The target is a VOC domain-containing protein from a Chloroflexota bacterium.

Target sequence: MINSIGGIIIWTEKGSFTKMVEFYSQILDLKIHSQRDDFVVFSWKDMRLSLGVHSELYKKNHDPLRIMVNFLTEDIELAFQTLSLRGVEFVRIPMREHWGGWVSTFKDPDGNFLQLLQLEN

Starting minibinder: MSEEEKLEILEKLIKQLFSIIFEIYEKLQARGGNNSELIEEIRKFHNYYYRKYREAKSRGDSEELQKLLEEFLESLKKLQKKVEEAEKQ

A model of the two together, with the target as the first chain:
């Protein structure tokens, strides 16, 4: 039936789209795979992260704990420092989890929570 | 010493320089005042060396990392002196 997760779509309002694209492409350094006026795709081998304008969406995320995208990093401390210098708002500094990995939590322009994830070496 | 051991040592040293830049940035942010031009210079300085480090690391060449470390350290000393002079004014 289901083979895998193919991707994630982050919807935003029209007025925020440019700022959201700049955040993911320029601040997070994600490589744009394809881009249209109201839809951008970032892609890895087996995964897509997309930003899109949704006509019924006009508010920031007020309940950001429900779903968090995890971005893998080889060096969470360097990533945290780099993103902090770029003006990213962190709600949680890099901390070790009980299962052995490292996690840090930050916000995008719409108030969605995102995470840096460093697995054990 | 093996090439792999050299790369590990050089990466560790370069990461220490990035931590020094972050410490300078944090101190200026906490202090307040009219530091916006200096903070932007530090941000550009960090971004420049971060890009060079990522490129050199991807090629895995200890000679490139050694040259980067030397250049980075020299430039960081100049930046630190500039920050110290700004604090005295």
């Amino acid at each position: 039936m289901i083979n895998s997760i193919g991707g994630i779509i982050i919807w935003t309002e029209k007025g925020s789209f440019t700022k959201m694209v700049e955040f993911y492409s320029q601040i997070l350094d994600l490589k744009i795979h394809s881009q249209r006026d109201d839809f951008v795709v970032f892609s890895w081998k087996d995964m897509r992260l997309s930003l899109g304008v949704h006509s019924e969406l006009y508010k920031k995320n007020h309940d950001p704990l429900r779903i968090m995208v995890n971005f893998l990093t080889e060096d969470i401390e360097l990533a945290f420092q780099t993103l902090s210098l770029r003006g990213v708002e962190f709600v949680r500094i890099p901390m070790r989890e009980h299962w052995g990995g490292w996690v840090s939590t930050f916000k995008d322009p719409d108030g969605n929570f995102l995470q840096l994830l460093q697995l054990e070496n | 010493m093996s090439e792999e051991e050299k790369l590990e040592i050089l990466e560790k040293l370069i990461k220490q320089l990035f931590s020094i830049i972050f410490e300078i940035y944090e101190k200026l942010q906490a202090r307040g005042g009219n530091n916006s031009e200096l903070i932007e210079e530090i941000r550009k300085f960090h971004n420049y060396y971060y890009r060079k480090y990522r490129e050199a690391k991807s090629r895995g060449d200890s000679e490139e990392l050694q040259k980067l470390l030397e250049e980075f350290l020299e430039s960081l000393k100049k930046l630190q002196k500039k920050v110290e002079e700004a604090e005295k004014q």

All structures and binding changes here are computed, with each variant judged by its predicted interface rather than by experiment.

What does Phe22Asn + Tyr25Phe do to the binder's first helix?

Result: A large predicted loss, so the starting design remains the parent. In the parent, Phe22 rests against the target's Phe80, Gln81, Ser84 and Leu85, and Tyr25 also touches Leu85. The variant cannot be placed reliably on the target. Trading a broad ring for a small polar amide seems more disruptive than removing a hydroxyl, though the two substitutions are not separated.

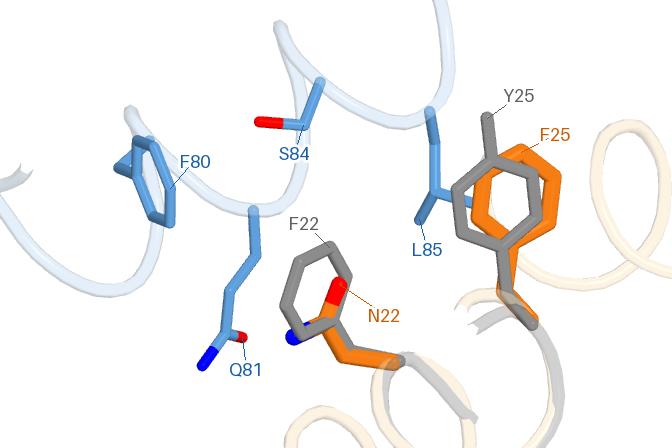
Phe22Asn + Tyr25Phe laid onto the parent's pose near Phe80, Gln81, Ser84 and Leu85, with old side chains gray, new ones orange and target residues blue. Dashes in these pictures mark polar contacts in a single prediction; a bond that most other predictions lack is treated as absent in the text.

How does Tyr50Trp, in the second helix, fare?

Result: It scores far below the parent and is dropped. Tyr50 lies against the target's Leu78 and Thr82, but with tryptophan there is no convincing model of the complex. The double ring may be too bulky for this spot.

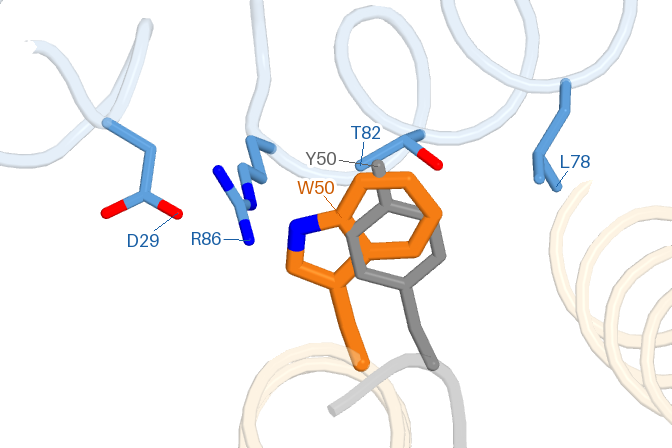
Tyr50Trp with the target's Asp29, Leu78, Thr82 and Arg86.

What happens with Tyr25Phe + His46Phe?

Result: The pair is predicted to strengthen binding and becomes the parent. Phe25 keeps the contact that tyrosine made with the target's Leu85. Phe46 covers the target's Thr82 and Leu85, as histidine did, and also reaches Gln81. Both rings are now less polar, which plausibly suits the exposed leucine, but either could be responsible. Since Phe25 is tolerated here, Phe22Asn looks like the cause of the first trial's loss.

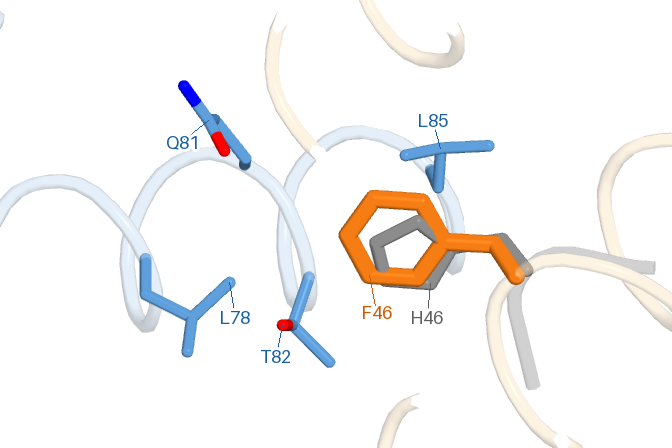
His46Phe beside the target's Leu78, Gln81, Thr82 and Leu85.

What is the effect of Tyr50Leu + Glu84Ala, in the second and third helices?

Result: The predicted effect is positive, and both are carried forward. Leu50 meets the target's Leu78 and Thr82 just as tyrosine did, while the binder's position 84 has no lasting target contact before or after. A compact hydrophobic side chain may fit better at 50, although Glu84Ala could contribute indirectly. The binder's Arg54 also now lies near the target's Arg86, a pairing of like charges that would not be expected to help.

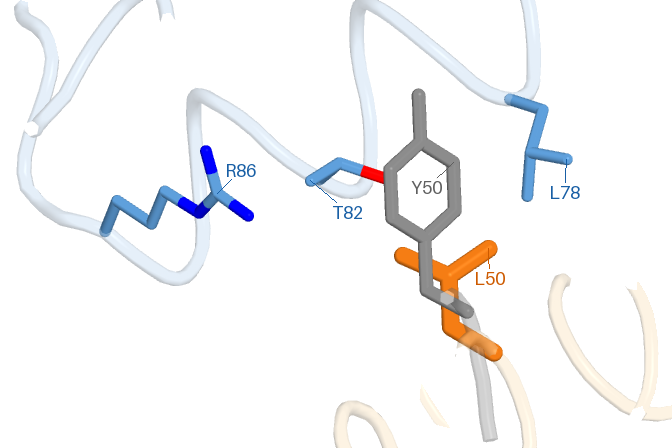
Tyr50Leu with Leu78, Thr82 and Arg86 of the target.

Does Tyr48Lys + Leu73Ala, also in the second and third helices, make a difference?

Result: The variant scores about level with the parent, which stays. Neither position engages the target in either form. The binder's Phe25 picks up a contact with the target's Ser84, without evident benefit.

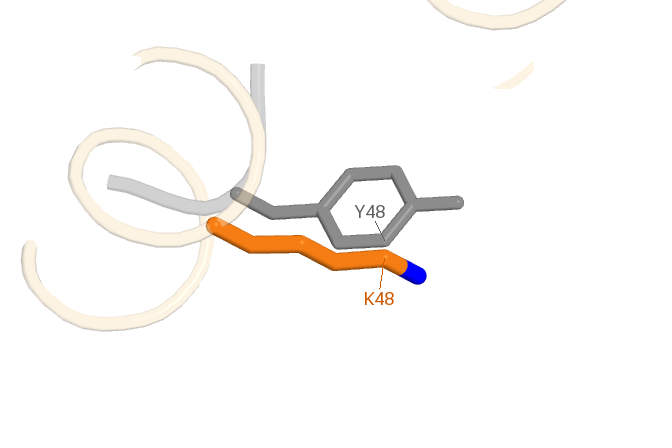
Tyr48Lys, with no target residue close enough to draw.

What about Glu55Ala, in the second helix?

Result: The predicted effect is neutral, and the substitution is not kept. Neither glutamate nor alanine holds a contact with the target, so removing this charge has little to disturb.

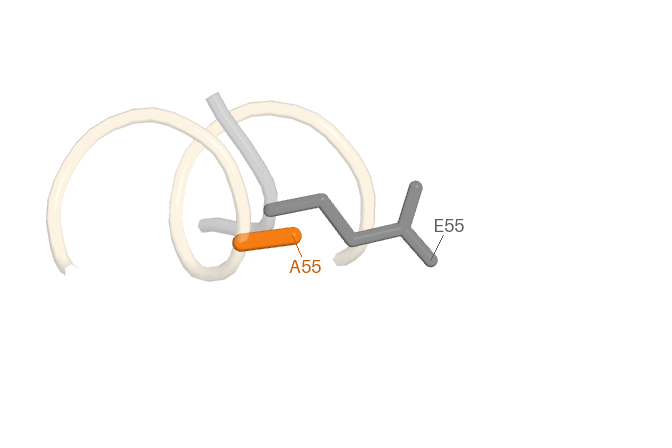
Glu55Ala, with no target residue in drawing range.

What comes of Asn47Glu, in the same helix?

Result: A large predicted gain makes this the new parent. Asn47 hydrogen-bonded to the target's Arg86 in the starting design, but has no stable contact in the parent it is compared with here. Glu47 forms a salt bridge with that arginine. As this is the only substitution, the gain belongs to it, most likely because a negative carboxylate holds the positive side chain more firmly than a neutral amide can.

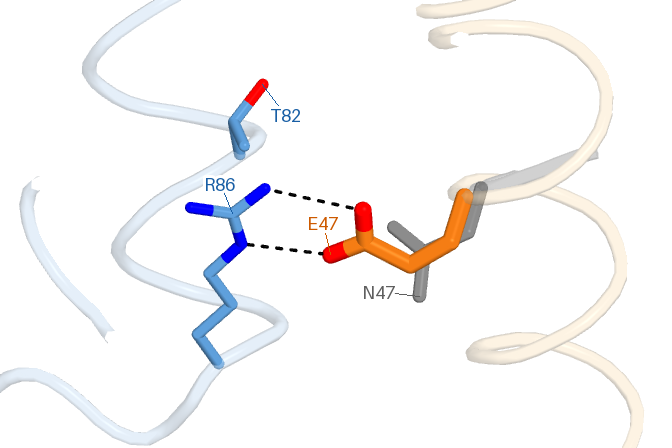
Asn47Glu near the target's Thr82 and Arg86.

How does the second helix take Arg43Val + Glu47Asp?

Result: The pair is expected to reduce affinity and is set aside. Arg43 both lies against the target's Leu85 and hydrogen-bonds to its backbone. Valine keeps the contact but has no side-chain donor for the bond. Asp47 still pairs with the target's Arg86, so the missing hydrogen bond is the more visible explanation, though aspartate's shorter reach may matter too.

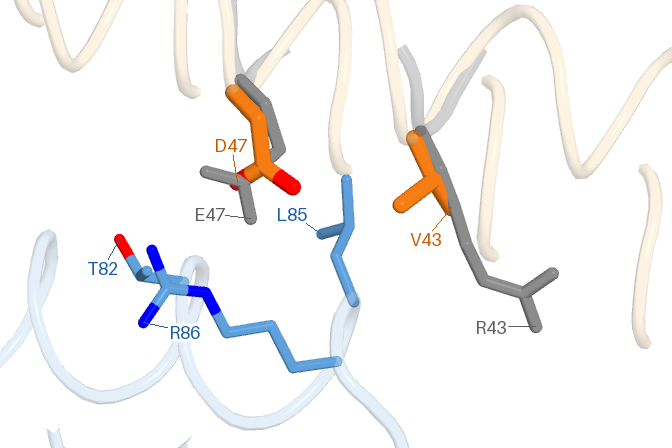
Arg43Val + Glu47Asp with the target's Thr82, Leu85 and Arg86.

What does Phe22Leu + Arg43Asn do across the first two helices?

Result: It scores far below the parent, which is retained. With no dependable bound structure, the new contacts cannot be read. Leucine offers less surface than Phe22 spread over the target's Phe80, Gln81, Ser84 and Leu85, and asparagine may be too short to reach the Leu85 backbone as Arg43 does. Either could account for the loss.

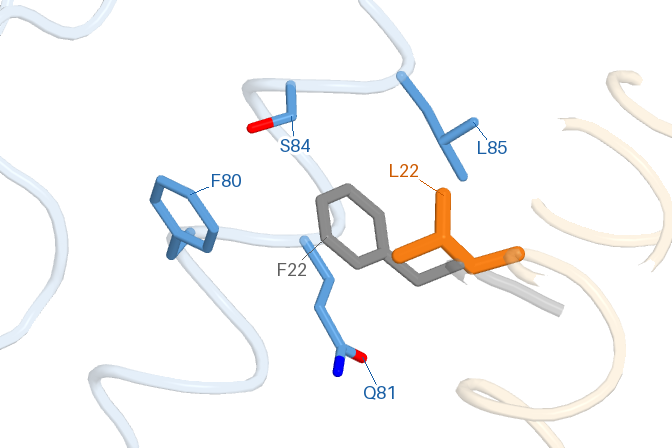
Phe22Leu alongside the target's Phe80, Gln81, Ser84 and Leu85.

Does Ser58His, further along the second helix, matter?

Result: Predicted binding is essentially unchanged, and serine stays. Neither side chain settles against the target.

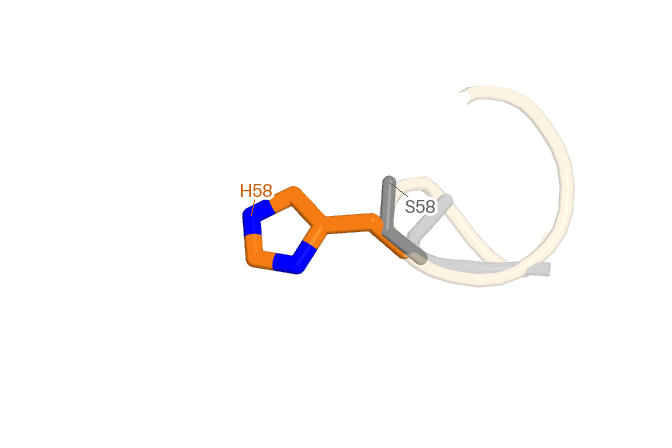
Ser58His, with no target residue near enough to show.

And if it is combined, as Arg54Glu + Ser58His?

Result: The predicted effect is negative, so the parent stands. His58 again makes no steady contact and was neutral alone, which points to Arg54Glu. Arg54 sits near the target's Arg86 but also forms a salt bridge with its Asp29. Glutamate removes both interactions and establishes none of its own. The bridge is apparently worth more than relief from the nearby like charge.

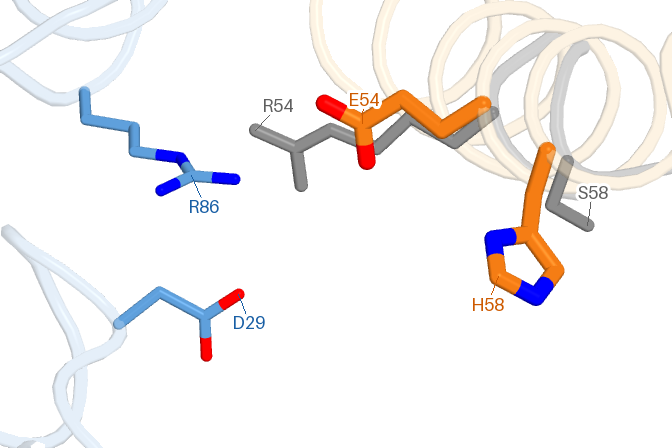
Arg54Glu + Ser58His with the target's Asp29 and Arg86.

How does Phe22Tyr + Tyr53Val compare with the parent?

Result: It is predicted to weaken binding and is not adopted. Tyr22 keeps phenylalanine's contacts with the target's Phe80, Gln81, Ser84 and Leu85, whereas Val53 loses the contact Tyr53 made with the target's Leu78. Uncovering that leucine is a plausible cause, but a cost from the added hydroxyl at 22 cannot be excluded.

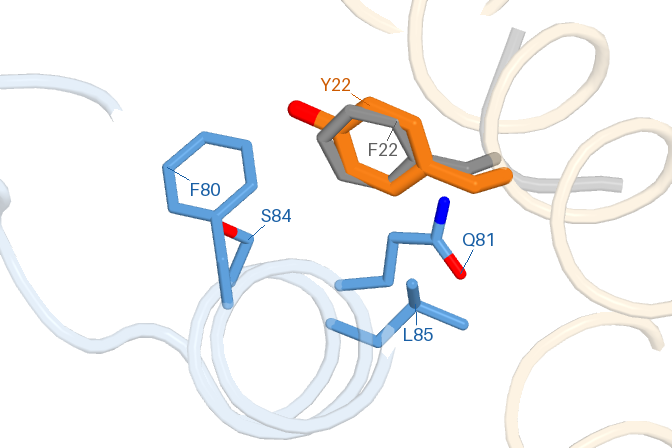
Phe22Tyr against Phe80, Gln81, Ser84 and Leu85 of the target.

What follows from Glu41Val + Ser58His, both in the second helix?

Result: There is no clear predicted gain or loss, and neither is kept. Both positions lack a persistent target contact, whichever residue they carry.

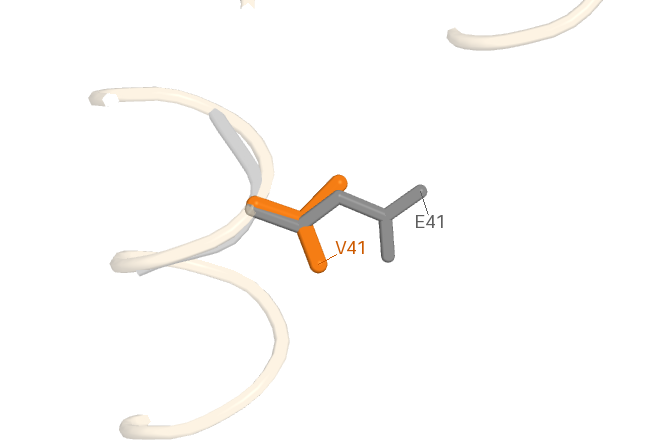
Glu41Val, with no target residue close enough to appear.

What is the effect of Ser19Thr + Leu50Glu, in the first and second helices?

Result: The pair is expected to reduce affinity sharply and is discarded. Thr19 preserves the hydrogen bond from Ser19 to the target's Gln81. Glu50 still touches the target's Leu78 but loses Thr82, and gains no salt bridge in return. Putting a charge against a hydrophobic side chain is probably the main cost, although threonine was not tested alone.

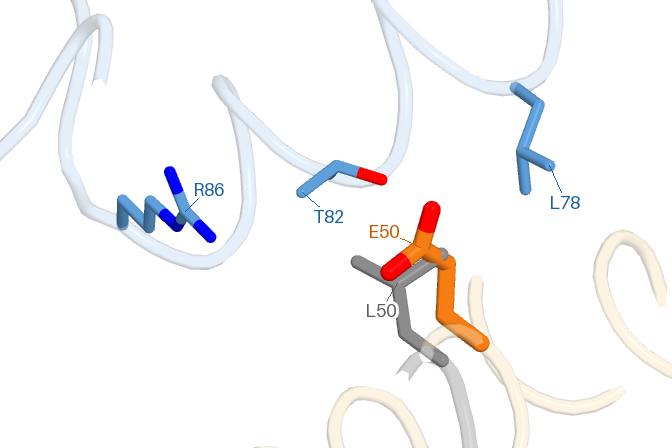
Leu50Glu near the target's Leu78, Thr82 and Arg86.

How does Phe25Tyr + Arg43Phe fare?

Result: The variant scores below the parent and goes no further. Tyr25 touches the target's Leu85, as Phe25 does. Phe43 lies against the target's Leu85 and Arg86 but gives up arginine's hydrogen bond to the Leu85 backbone. As with valine, nonpolar contact seems not to replace that bond, though the restored hydroxyl at 25 may share the blame.

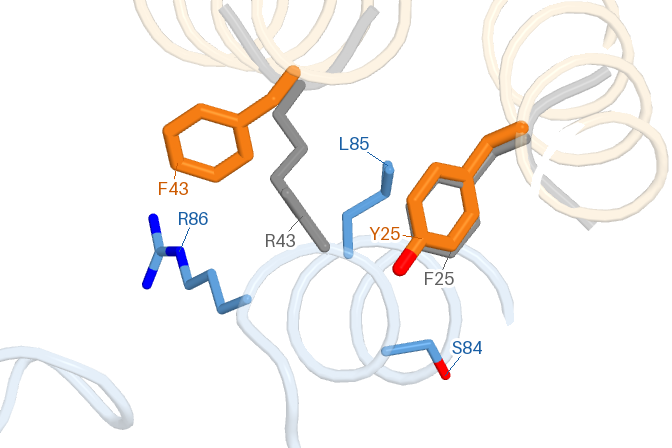
Arg43Phe + Phe25Tyr with the target's Ser84, Leu85 and Arg86.

Does Leu69Arg, in the third helix, change anything?

Result: It scores much the same as the parent, so leucine remains. Neither residue maintains a contact with the target, and the added charge finds no partner there.

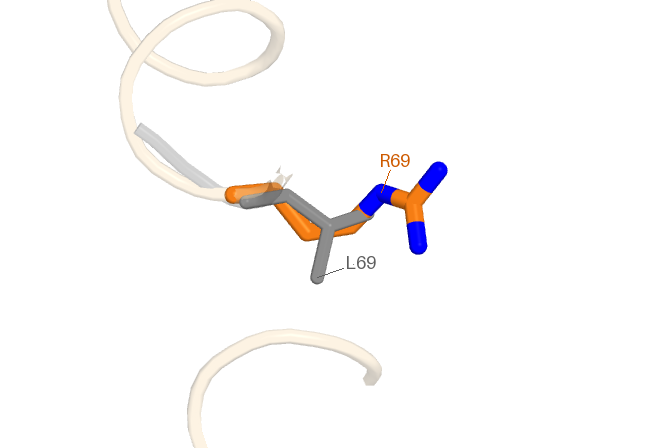
Leu69Arg, with no target residue within drawing distance.

What happens with Arg43Lys + Phe46Leu, in the second helix?

Result: A large predicted loss, and the parent is unchanged. Both substitutions look conservative, yet the complex can no longer be modelled with confidence. Lysine keeps the charge but may not reproduce the hydrogen bond from Arg43 to the target's Leu85 backbone. Leucine stays hydrophobic but lacks the flat face that Phe46 lays over the target's Gln81, Thr82 and Leu85. Their separate costs are unknown.

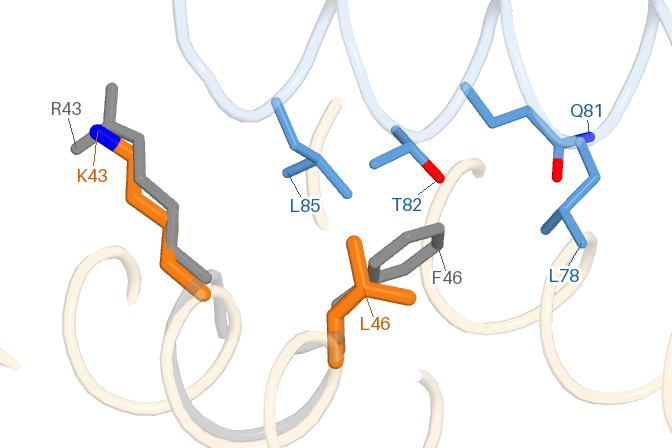
Phe46Leu + Arg43Lys beside the target's Leu78, Gln81, Thr82 and Leu85.

What does Lys15Arg + Arg31Lys do in the first helix?

Result: The predicted effect is negligible, and the pair is not carried forward. Arg15 keeps the salt bridge to the target's Asp75, though not lysine's close packing against it, and position 31 has no steady target contact either way. Either positive side chain appears to serve at 15.

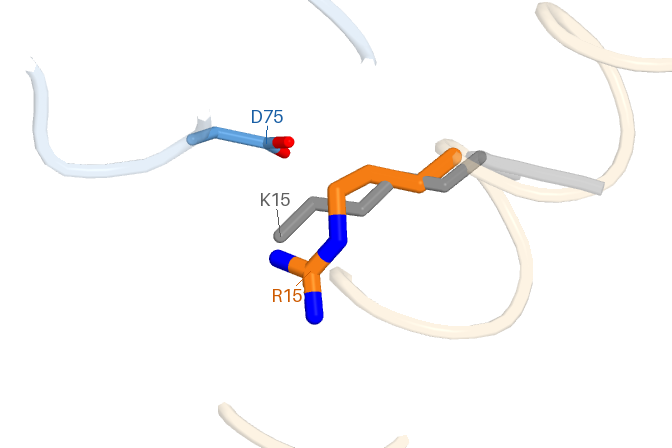
Lys15Arg with the target's Asp75.

The best design overall carries Tyr25Phe + His46Phe + Asn47Glu + Tyr50Leu + Glu84Ala. It scores far above the starting design, and its interface is predicted with confidence.

Final sequence: MSEEEKLEILEKLIKQLFSIIFEIFEKLQARGGNNSELIEEIRKFFEYYLRKYREAKSRGDSEELQKLLEEFLESLKKLQKKVAEAEKQ

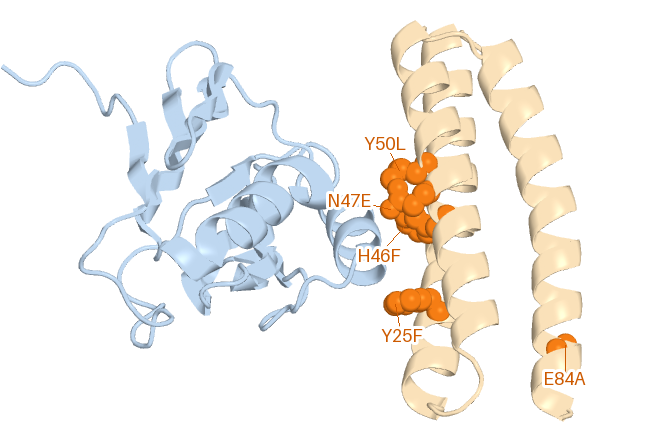
The final complex, with the target pale blue, the binder pale orange and side chains that differ from the start shown as orange spheres.

The predictions favor a binder that covers the target's helix from Leu78 to Arg86 with closely fitted, largely hydrophobic side chains. The binder's Phe22, Phe25 and Phe46 gather around the target's Leu85, while Phe18, Leu50 and Tyr53 cover its Leu78. Aromatic rings appear preferable at 22 and 46, and a compact nonpolar residue at 50, though much of that evidence comes from paired substitutions.

Around this core, the predictions favor specific polar partners. The best supported is the binder's Glu47 for the target's Arg86, followed by Arg54 for the target's Asp29 and Arg43 for the backbone of its Leu85. Lysine or arginine at 15 pairs with the target's Asp75, and Ser19 hydrogen-bonds to its Gln81.

The changes to avoid, going by the predicted losses, are tryptophan or glutamate at 50, smaller side chains at 22, 46 or 53, replacement of Arg43 and charge reversal at 54. Substitutions confined to positions away from the interface leave predicted binding about where it was.